Designing a minibinder against an archaeal FeoA-like protein

The target is an archaeal ferrous iron transporter FeoA-like domain-containing protein.

Target sequence: MEEEECNSLTEVGIDKLYNILRVIDEKRRKLLVLADKGIRPGAKVRVLERRLHKLVLDVDGKKCVLDRKIASDICVQNLEDKDYAEKEEEAA

Starting binder sequence: SSKRYSRLYDIALDAQDPVAEILEKNIDKLTPEDVIKIIRENREILIKRAREKVKKEMPDASKEDIERVVELLLEMLDDLAESVIDEIKERKQ

Co-folded model of the target and the binder:
Amino acid sequence: MEEEECNSLTEVGIDKLYNILRVIDEKRRKLLVLADKGIRPGAKVRVLERRLHKLVLDVDGKKCVLDRKIASDICVQNLEDKDYAEKEEEAA
Amino acid sequence: SSKRYSRLYDIALDAQDPVAEILEKNIDKLTPEDVIKIIRENREILIKRAREKVKKEMPDASKEDIERVVELLLEMLDDLAESVIDEIKERKQ
């Protein structure tokens, strides 16, 4: 399946930590928005809320919003859950 | 600048919240025709909302900034309509 290489940001679990791998083929203006939000390969992201029109994200500790259509073109990788899960366990 | 464009983008996206809420709450009862009607009926209210947000959040916004946020909003509303209609069709099939 072509999708095996891309786990879309719109399909991941809420409040789970992911590493951004790449952004698929977006227009220049959209890339400028992503850059401003710190959305680039290597950034850490969590989906805080999922709406019909937008996602609310935490990107490297900063909260932002992103159009759901653009978010579908962002490929992520499950980031070493053990580090994140350990921090969540301790805070809980 | 890219930072100014990004702020206009956020404003246009957030301006849609009231119509997105209506669609989310009623999605099981809506037809594709209902979605188009709801978005059309709320278009002017959302445009006013976006303009007000720009004036409040960007006090030095230019006429072009206000025109840009409206342009972004209208494009996003078309995308929203398509996405919601697709979701409705999937749920009924």
């Amino acid at each position: 399946m072509e999708e095996e290489e891309c786990n879309s940001l719109t399909e991941v679990g809420i409040d789970k930590l992911y590493n951004i791998l790449r952004v698929i083929d977006e227009k220049r203006r959209k890339l400028l928005v992503l850059a401003d939000k710190g959305i680039r390969p290597g950034a850490k992201v969590r989906v805080l809320e999922r709406r019909l029109h937008k996602l609310v994200l935490d990107v490297d500790g900063k909260k932002c919003v992103l159009d759901r259509k653009i978010a579908s073109d962002i490929c992520v990788q499950n980031l070493e859950d053990k580090d994140y899960a350990e921090k969540e366990e301790e805070a809980a | 600048s890219s930072k100014r464009y990004s702020r206009l983008y956020d404003i246009a996206l957030d301006a849609q919240d009231p119509v997105a809420e209506i669609l989310e709450k009623n999605i099981d009862k809506l037809t594709p025709e209902d979605v188009i009607k709801i978005i059309r009926e709320n278009r002017e209210i959302l445009i006013k909302r976006a303009r007000e947000k720009v004036k409040k959040e960007m006090p030095d916004a230019s006429k072009e900034d206000i025109e840009r946020v409206v342009e972004l909003l209208l494009e996003m509303l078309d995308d929203l309509a398509e996405s919601v209609i697709d979701e409705i069709k999937e749920r009924k099939q």

Nothing here is measured in the laboratory: all structures and effects on binding are computed predictions.

For the Ala20Glu variant, the predicted binding affinity holds steady. In the binder's first helix, Ala20 rests against target His53. Glutamate keeps that contact, reaches target Arg51 and hydrogen bonds to the backbone of target Leu52. However, binder Glu24 no longer lies against Arg51, so the gain may be largely an exchange between neighbours. The starting design remains the running best.

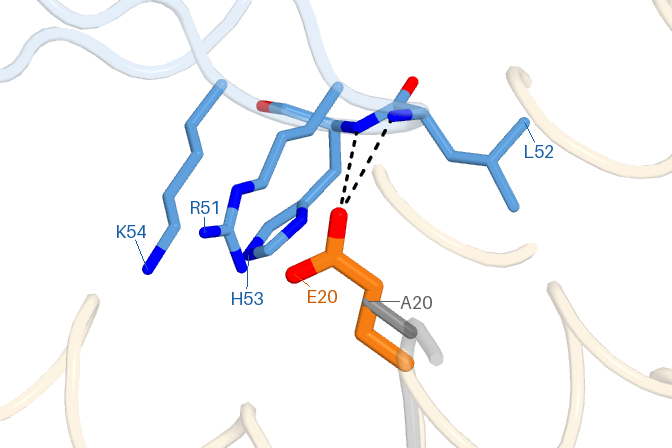
Ala20Glu near target Arg51, Leu52, His53 and Lys54, with the old side chain gray, the new one orange and target residues blue. Only one of the repeated predictions is pictured each time, with dashes for its possible hydrogen bonds; a bond that most other predictions lack is treated as absent in the text.

Leu23Glu + Leu80Phe, compared with the running best, is predicted to preserve affinity for the target. Position 23, in the first helix, only grazes target Leu52 with either side chain. In the third helix, Phe80 meets target Leu52 and His53 just as leucine does. The larger ring finds no new partner, and neither substitution is kept.

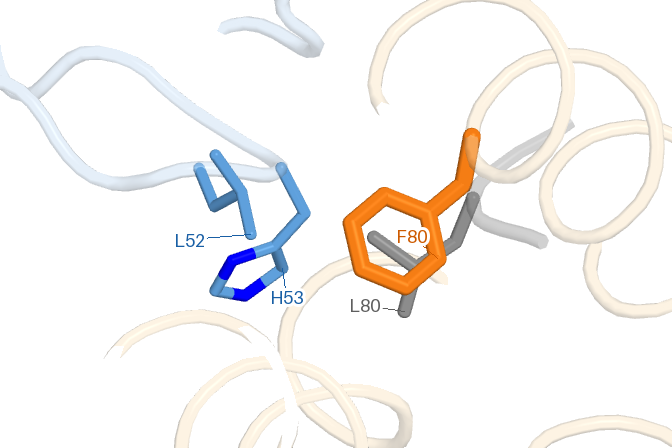
Leu80Phe beside target Leu52 and His53.

When Leu13Met is applied, binding should persist at about the same strength. Binder Leu13, in the first helix, lies across target His53, Lys54, Val65, Leu66 and Asp67. Methionine retains only Lys54 and Asp67, while binder Ser83 gains a hydrogen bond to the target's Leu52 backbone. A flexible hydrophobic side chain seems an adequate replacement, but it is not carried forward.

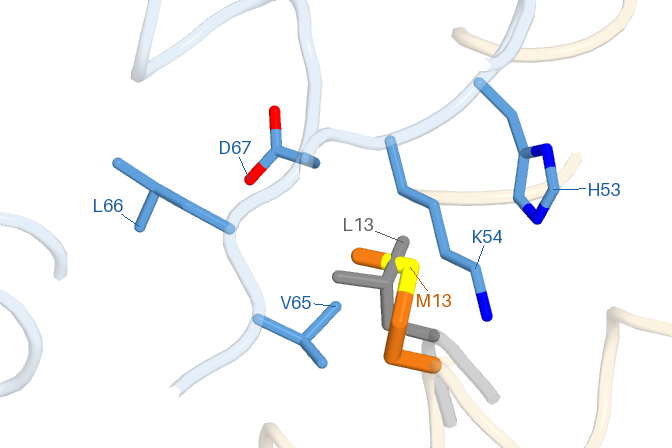
Leu13Met among target His53, Lys54, Val65, Leu66 and Asp67.

In this model, Tyr5Leu appears to leave the binder better at binding the target. Near the start of the first helix, Tyr5 touches Arg29 and Val33 on a target helix. Leucine keeps both and adds target Leu32, probably because its compact, branched shape suits this nonpolar patch. Binder Tyr9 also gains a hydrogen bond to target Asp67, although that bond appears in the earlier neutral designs too. Tyr5Leu becomes the running best.

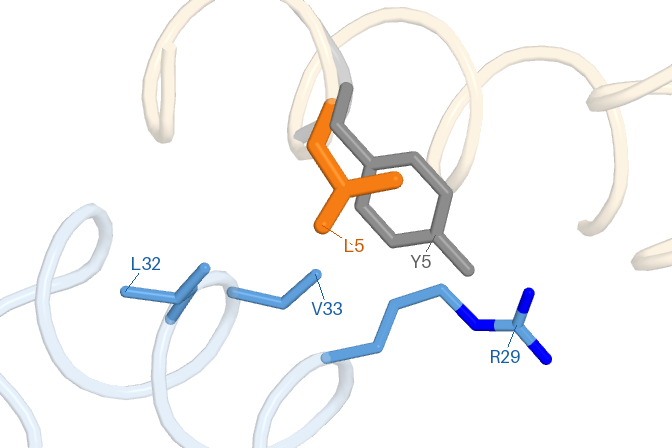
Tyr5Leu against target Arg29, Leu32 and Val33.

Relative to the running best, Ser2Gly makes the predicted interaction neither stronger nor weaker. Ser2, at the binder's amino-terminal end, touches target Leu32, whereas glycine merely brushes Leu32 and Asp36. The serine side chain seems to contribute little, and the running best is unchanged.

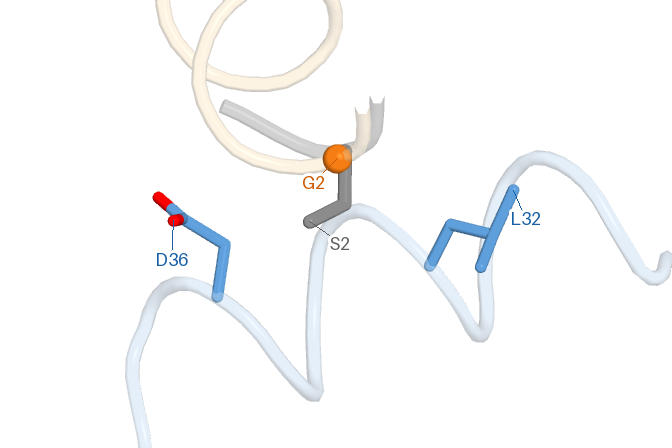
Ser2Gly near target Leu32 and Asp36.

For the Ser6Asp variant, the computed affinity declines. Ser6, in the first helix, hydrogen bonds to target Asp36. Aspartate loses this bond and puts a negative charge beside that acid, although it forms a salt bridge with target Lys37. Binder Ser2 and Leu5 also lose touch with target Leu32. Repulsion and poorer packing plausibly outweigh the new bridge, and serine stays.

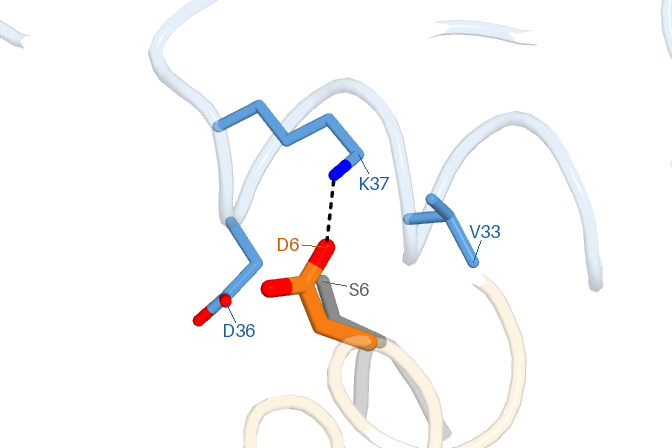
Ser6Asp beside target Val33, Asp36 and Lys37.

Glu71Asp is predicted to preserve the affinity of the running best. From the third helix, binder Glu71 forms a salt bridge with target Arg29, while the shorter aspartate makes no lasting contact. The bridge seems dispensable, perhaps because ion pairs at an interface's edge compete with water. The substitution is not kept.

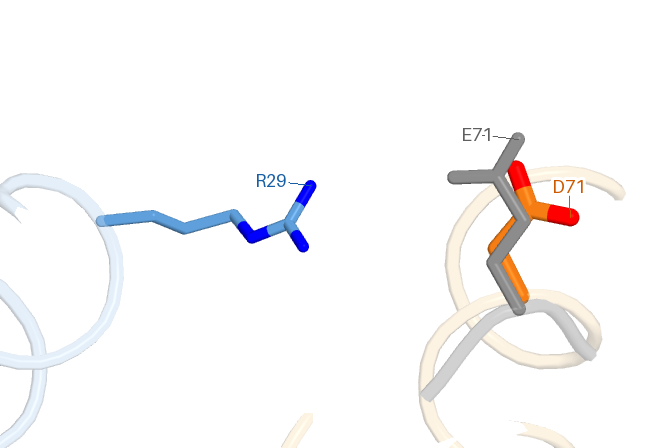
Glu71Asp near target Arg29.

When Tyr9Glu + Ile27Val is applied, binding should weaken. Binder Tyr9 spans target Val33, Lys37, Leu66 and Asp67, hydrogen bonding to both the backbone and side chain of Asp67. Glutamate keeps Val33 and pairs with target Arg29, but gives up those hydrogen bonds and brings like charge near Asp67. Further along the first helix, Val27 loses isoleucine's faint contact with target Leu52. Position 9 is the likelier cause, though the pair does not isolate it. Both are dropped.

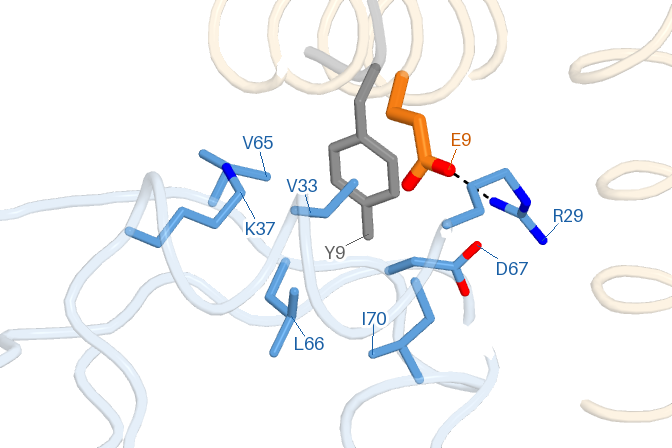
Tyr9Glu among target Arg29, Val33, Lys37, Leu66 and Asp67.

In this model, Leu72His appears to leave the binder worse at binding the target. Leu72, in the third helix, only skims target Arg29, and histidine has no persistent target contact. Binder Tyr9 loses its hydrogen bond to the side chain of target Asp67. The direct contacts explain little, but a polar ring may disturb the packing that positions the binder's helices. Leucine stays.

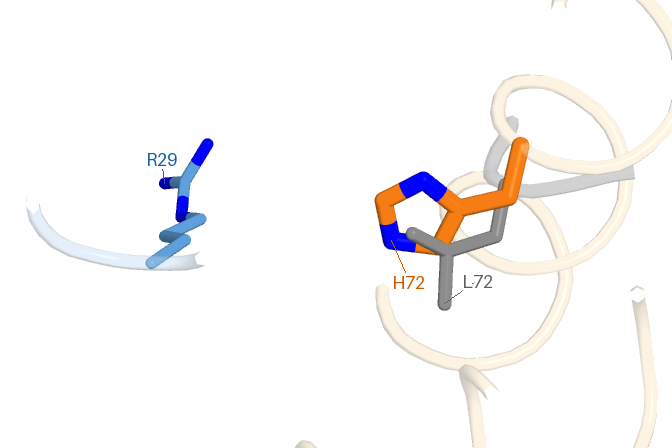
Leu72His near target Arg29.

Relative to the running best, Ser2Tyr makes the modelled interaction weaker. Tyrosine touches target Leu32 as serine does, but binder Leu5 loses its own contact with that residue. Since glycine is tolerated here, bulk is a reasonable suspect: the ring may keep Leu5 from settling against the target. The design is set aside.

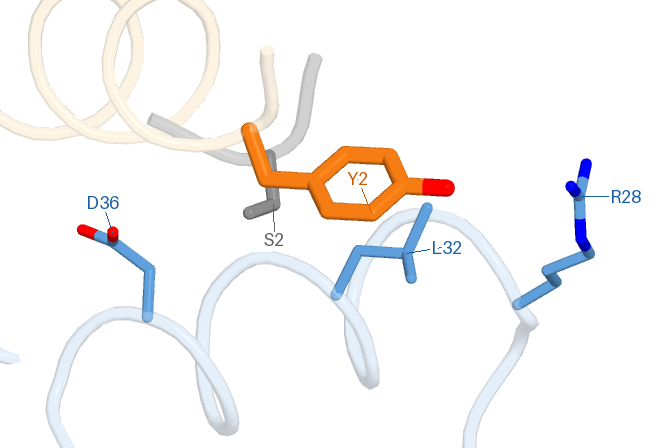
Ser2Tyr near target Arg28, Leu32 and Asp36.

For the Ser6Leu + Tyr9Phe variant, the predicted affinity declines sharply. Binder Leu6 touches target Leu32, Val33 and Asp36 but cannot supply serine's hydrogen bond. Binder Phe9, lacking the hydroxyl, loses the bonds to target Asp67 and retains only Val33. Binder Leu5 also comes away from Leu32 and Val33. Added hydrophobicity apparently cannot replace these polar anchors, though the loss cannot be divided between the substitutions. Neither is kept.

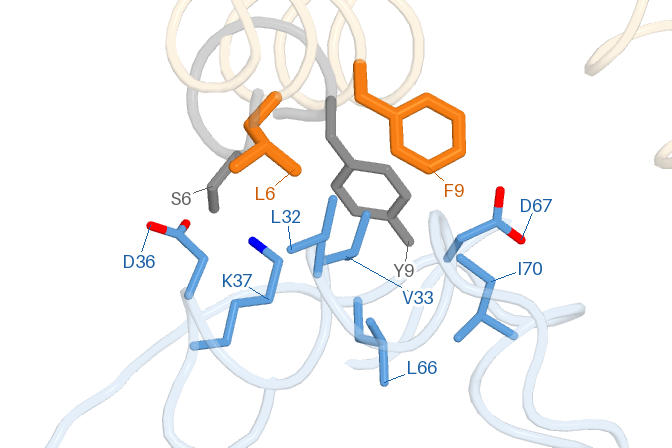
Ser6Leu + Tyr9Phe facing target Leu32, Val33, Asp36, Lys37 and Asp67.

Leu13His + Leu23Trp, compared with the running best, is predicted to reduce affinity greatly. Binder His13 hydrogen bonds to target Asp67 and the His53 backbone, but gives up leucine's contacts with Val65 and Leu66. Meanwhile, binder Tyr9 loses its hydrogen bonds to Asp67. Binder Trp23, like leucine, hardly reaches target Leu52. A polar ring at 13 may suit this surface poorly, though the bulky tryptophan could also contribute. The running best stands.

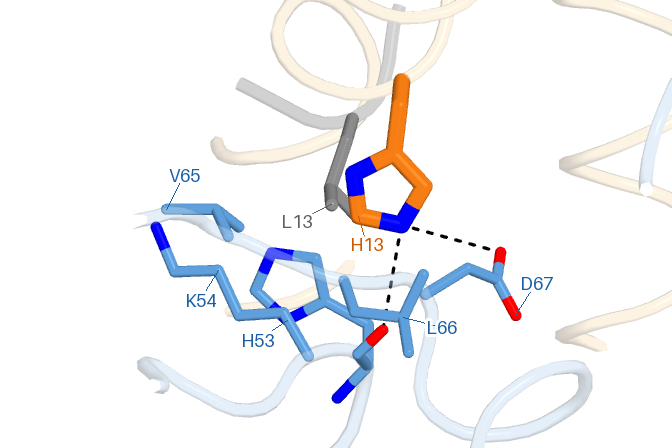
Leu13His among target His53, Lys54, Val65, Leu66 and Asp67.

When Ser6Gly + Leu13Ser is applied, binding is expected to weaken considerably. Binder Gly6 loses the hydrogen bond to target Asp36, and binder Ser13 trades leucine's broad packing for a hydrogen bond to target Lys54. Both leave less side chain against the target, and glycine can also destabilize a helix. Either could account for the decline, and both are discarded.

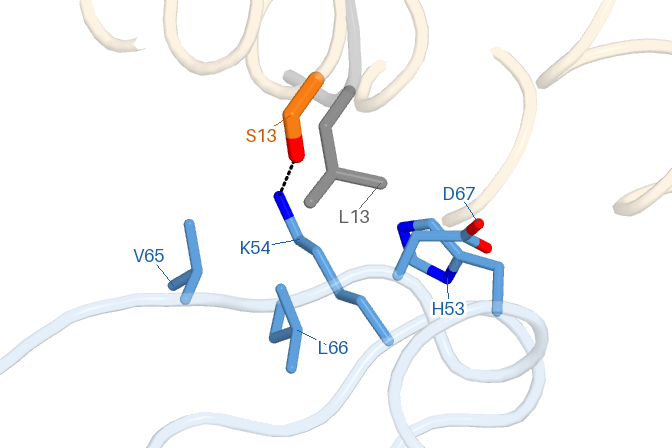
Leu13Ser near target His53, Lys54, Val65, Leu66 and Asp67.

In this model, Leu5Asn + Glu24Asp appears to leave the binder much worse at binding the target. Where binder Leu5 covers target Arg29, Leu32 and Val33, polar asparagine only brushes Val33. Further along the same helix, Asp24 still touches target Leu52 but lacks glutamate's salt bridge to Arg51. Contacts thus fall away at both ends of the interface, and either loss may matter. Neither substitution is retained.

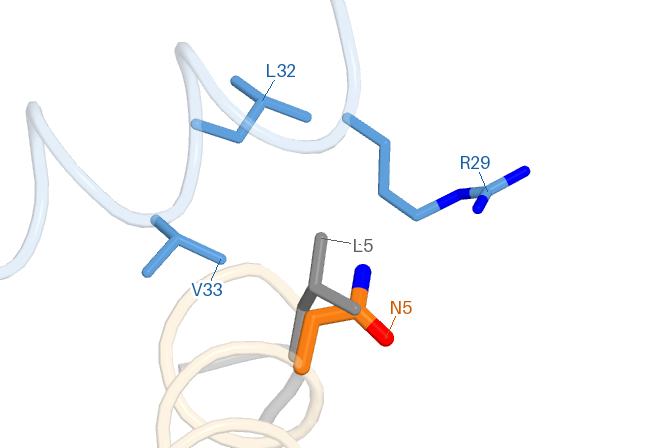
Leu5Asn near target Arg29, Leu32 and Val33.

Relative to the running best, Asp17Glu + Asp79Arg makes the predicted interaction stronger. In the first helix, Glu17 keeps aspartate's hydrogen bond to target His53 and salt bridge to Lys54, and its longer chain also lies against His53. In the third helix, Asp79 sits near the like-charged target Asp67. Arginine forms a salt bridge there instead, keeps contact with target Lys69 and reaches Ile70. Binder Met76 also comes against Asp67. Turning repulsion into attraction is a plausible explanation, but Glu17 may share the credit. Both join Leu5 in the new running best.

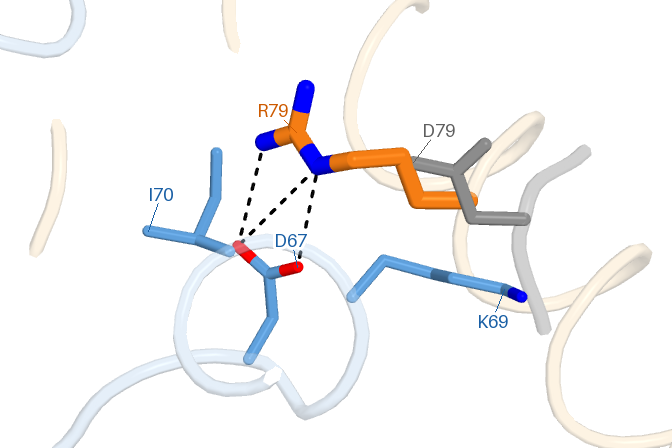
Asp79Arg beside target Asp67, Lys69 and Ile70.

For the Lys3Phe + Leu72Met variant, the computed affinity holds steady. Binder position 3, in the first helix, only skims target Asp36 with either side chain. Binder Leu72 now rests against target Arg29, and methionine does likewise. Unlike the earlier histidine, methionine keeps this position nonpolar, which may be why it is tolerated. The pair is not carried forward.

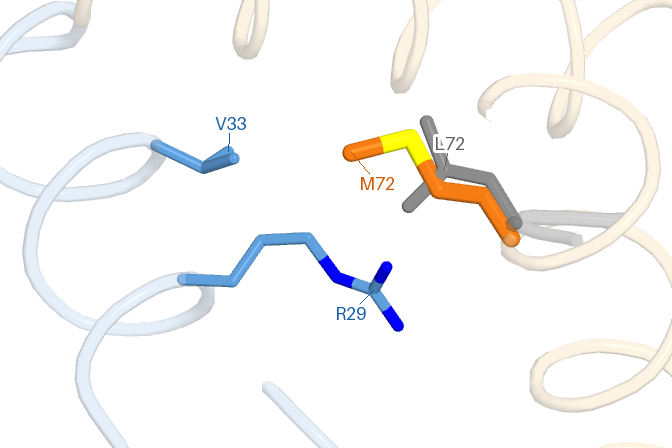
Leu72Met near target Arg29 and Val33.

Ser2Ala, compared with the running best, is predicted to preserve affinity for the target. Binder Ala2 touches target Leu32 just as serine does. Together with the glycine and tyrosine results, this suggests that small size matters more here than a hydroxyl. Serine is retained.

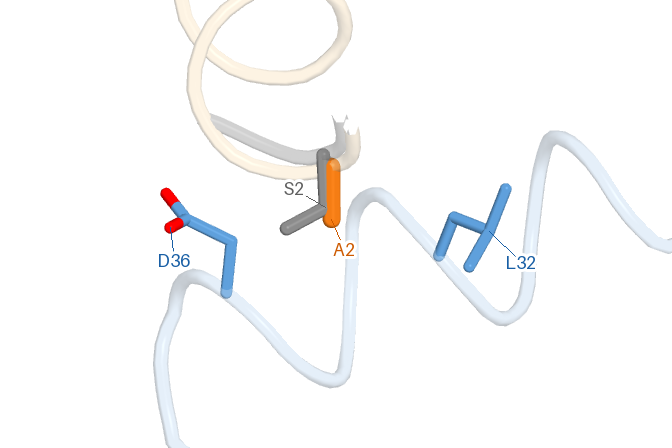
Ser2Ala near target Leu32 and Asp36.

The best design overall is Tyr5Leu + Asp17Glu + Asp79Arg. Its interface is modelled with confidence, and it is predicted to bind better than the starting design.

Final binder sequence: SSKRLSRLYDIALDAQEPVAEILEKNIDKLTPEDVIKIIRENREILIKRAREKVKKEMPDASKEDIERVVELLLEMLDRLAESVIDEIKERKQ

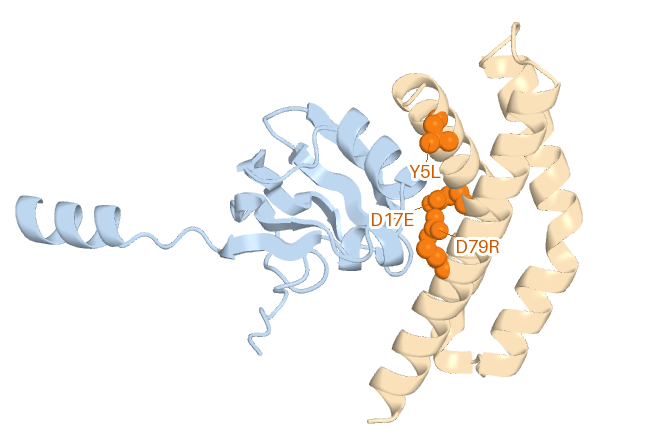
The whole final complex, with the target pale blue, the binder pale orange and side chains that differ from the start as orange spheres.

The predictions favor an interface carried mainly by the binder's first helix. Position 5 suits a leucine against target Arg29, Leu32 and Val33, and position 6 a small hydrogen bond donor such as serine beside target Asp36 and Lys37. Tyrosine at 9 combines packing with hydrogen bonds to target Asp67, while position 13 suits leucine or methionine over the neighbouring target strands. The evidence for 9, and against polar residues at 5 and 13, comes from paired substitutions and is less certain.

Around this core, the favored design matches the target's charges: binder Asp10 with target Lys37, Glu17 with Lys54, Glu24 with Arg51, and Arg79, from the third helix, with Asp67. The predictions also favor a small residue at binder position 2 and a nonpolar one at 72. They argue against bulk at 2, acids facing target Asp36 or Asp67, and giving up central hydrophobic packing for a new polar contact.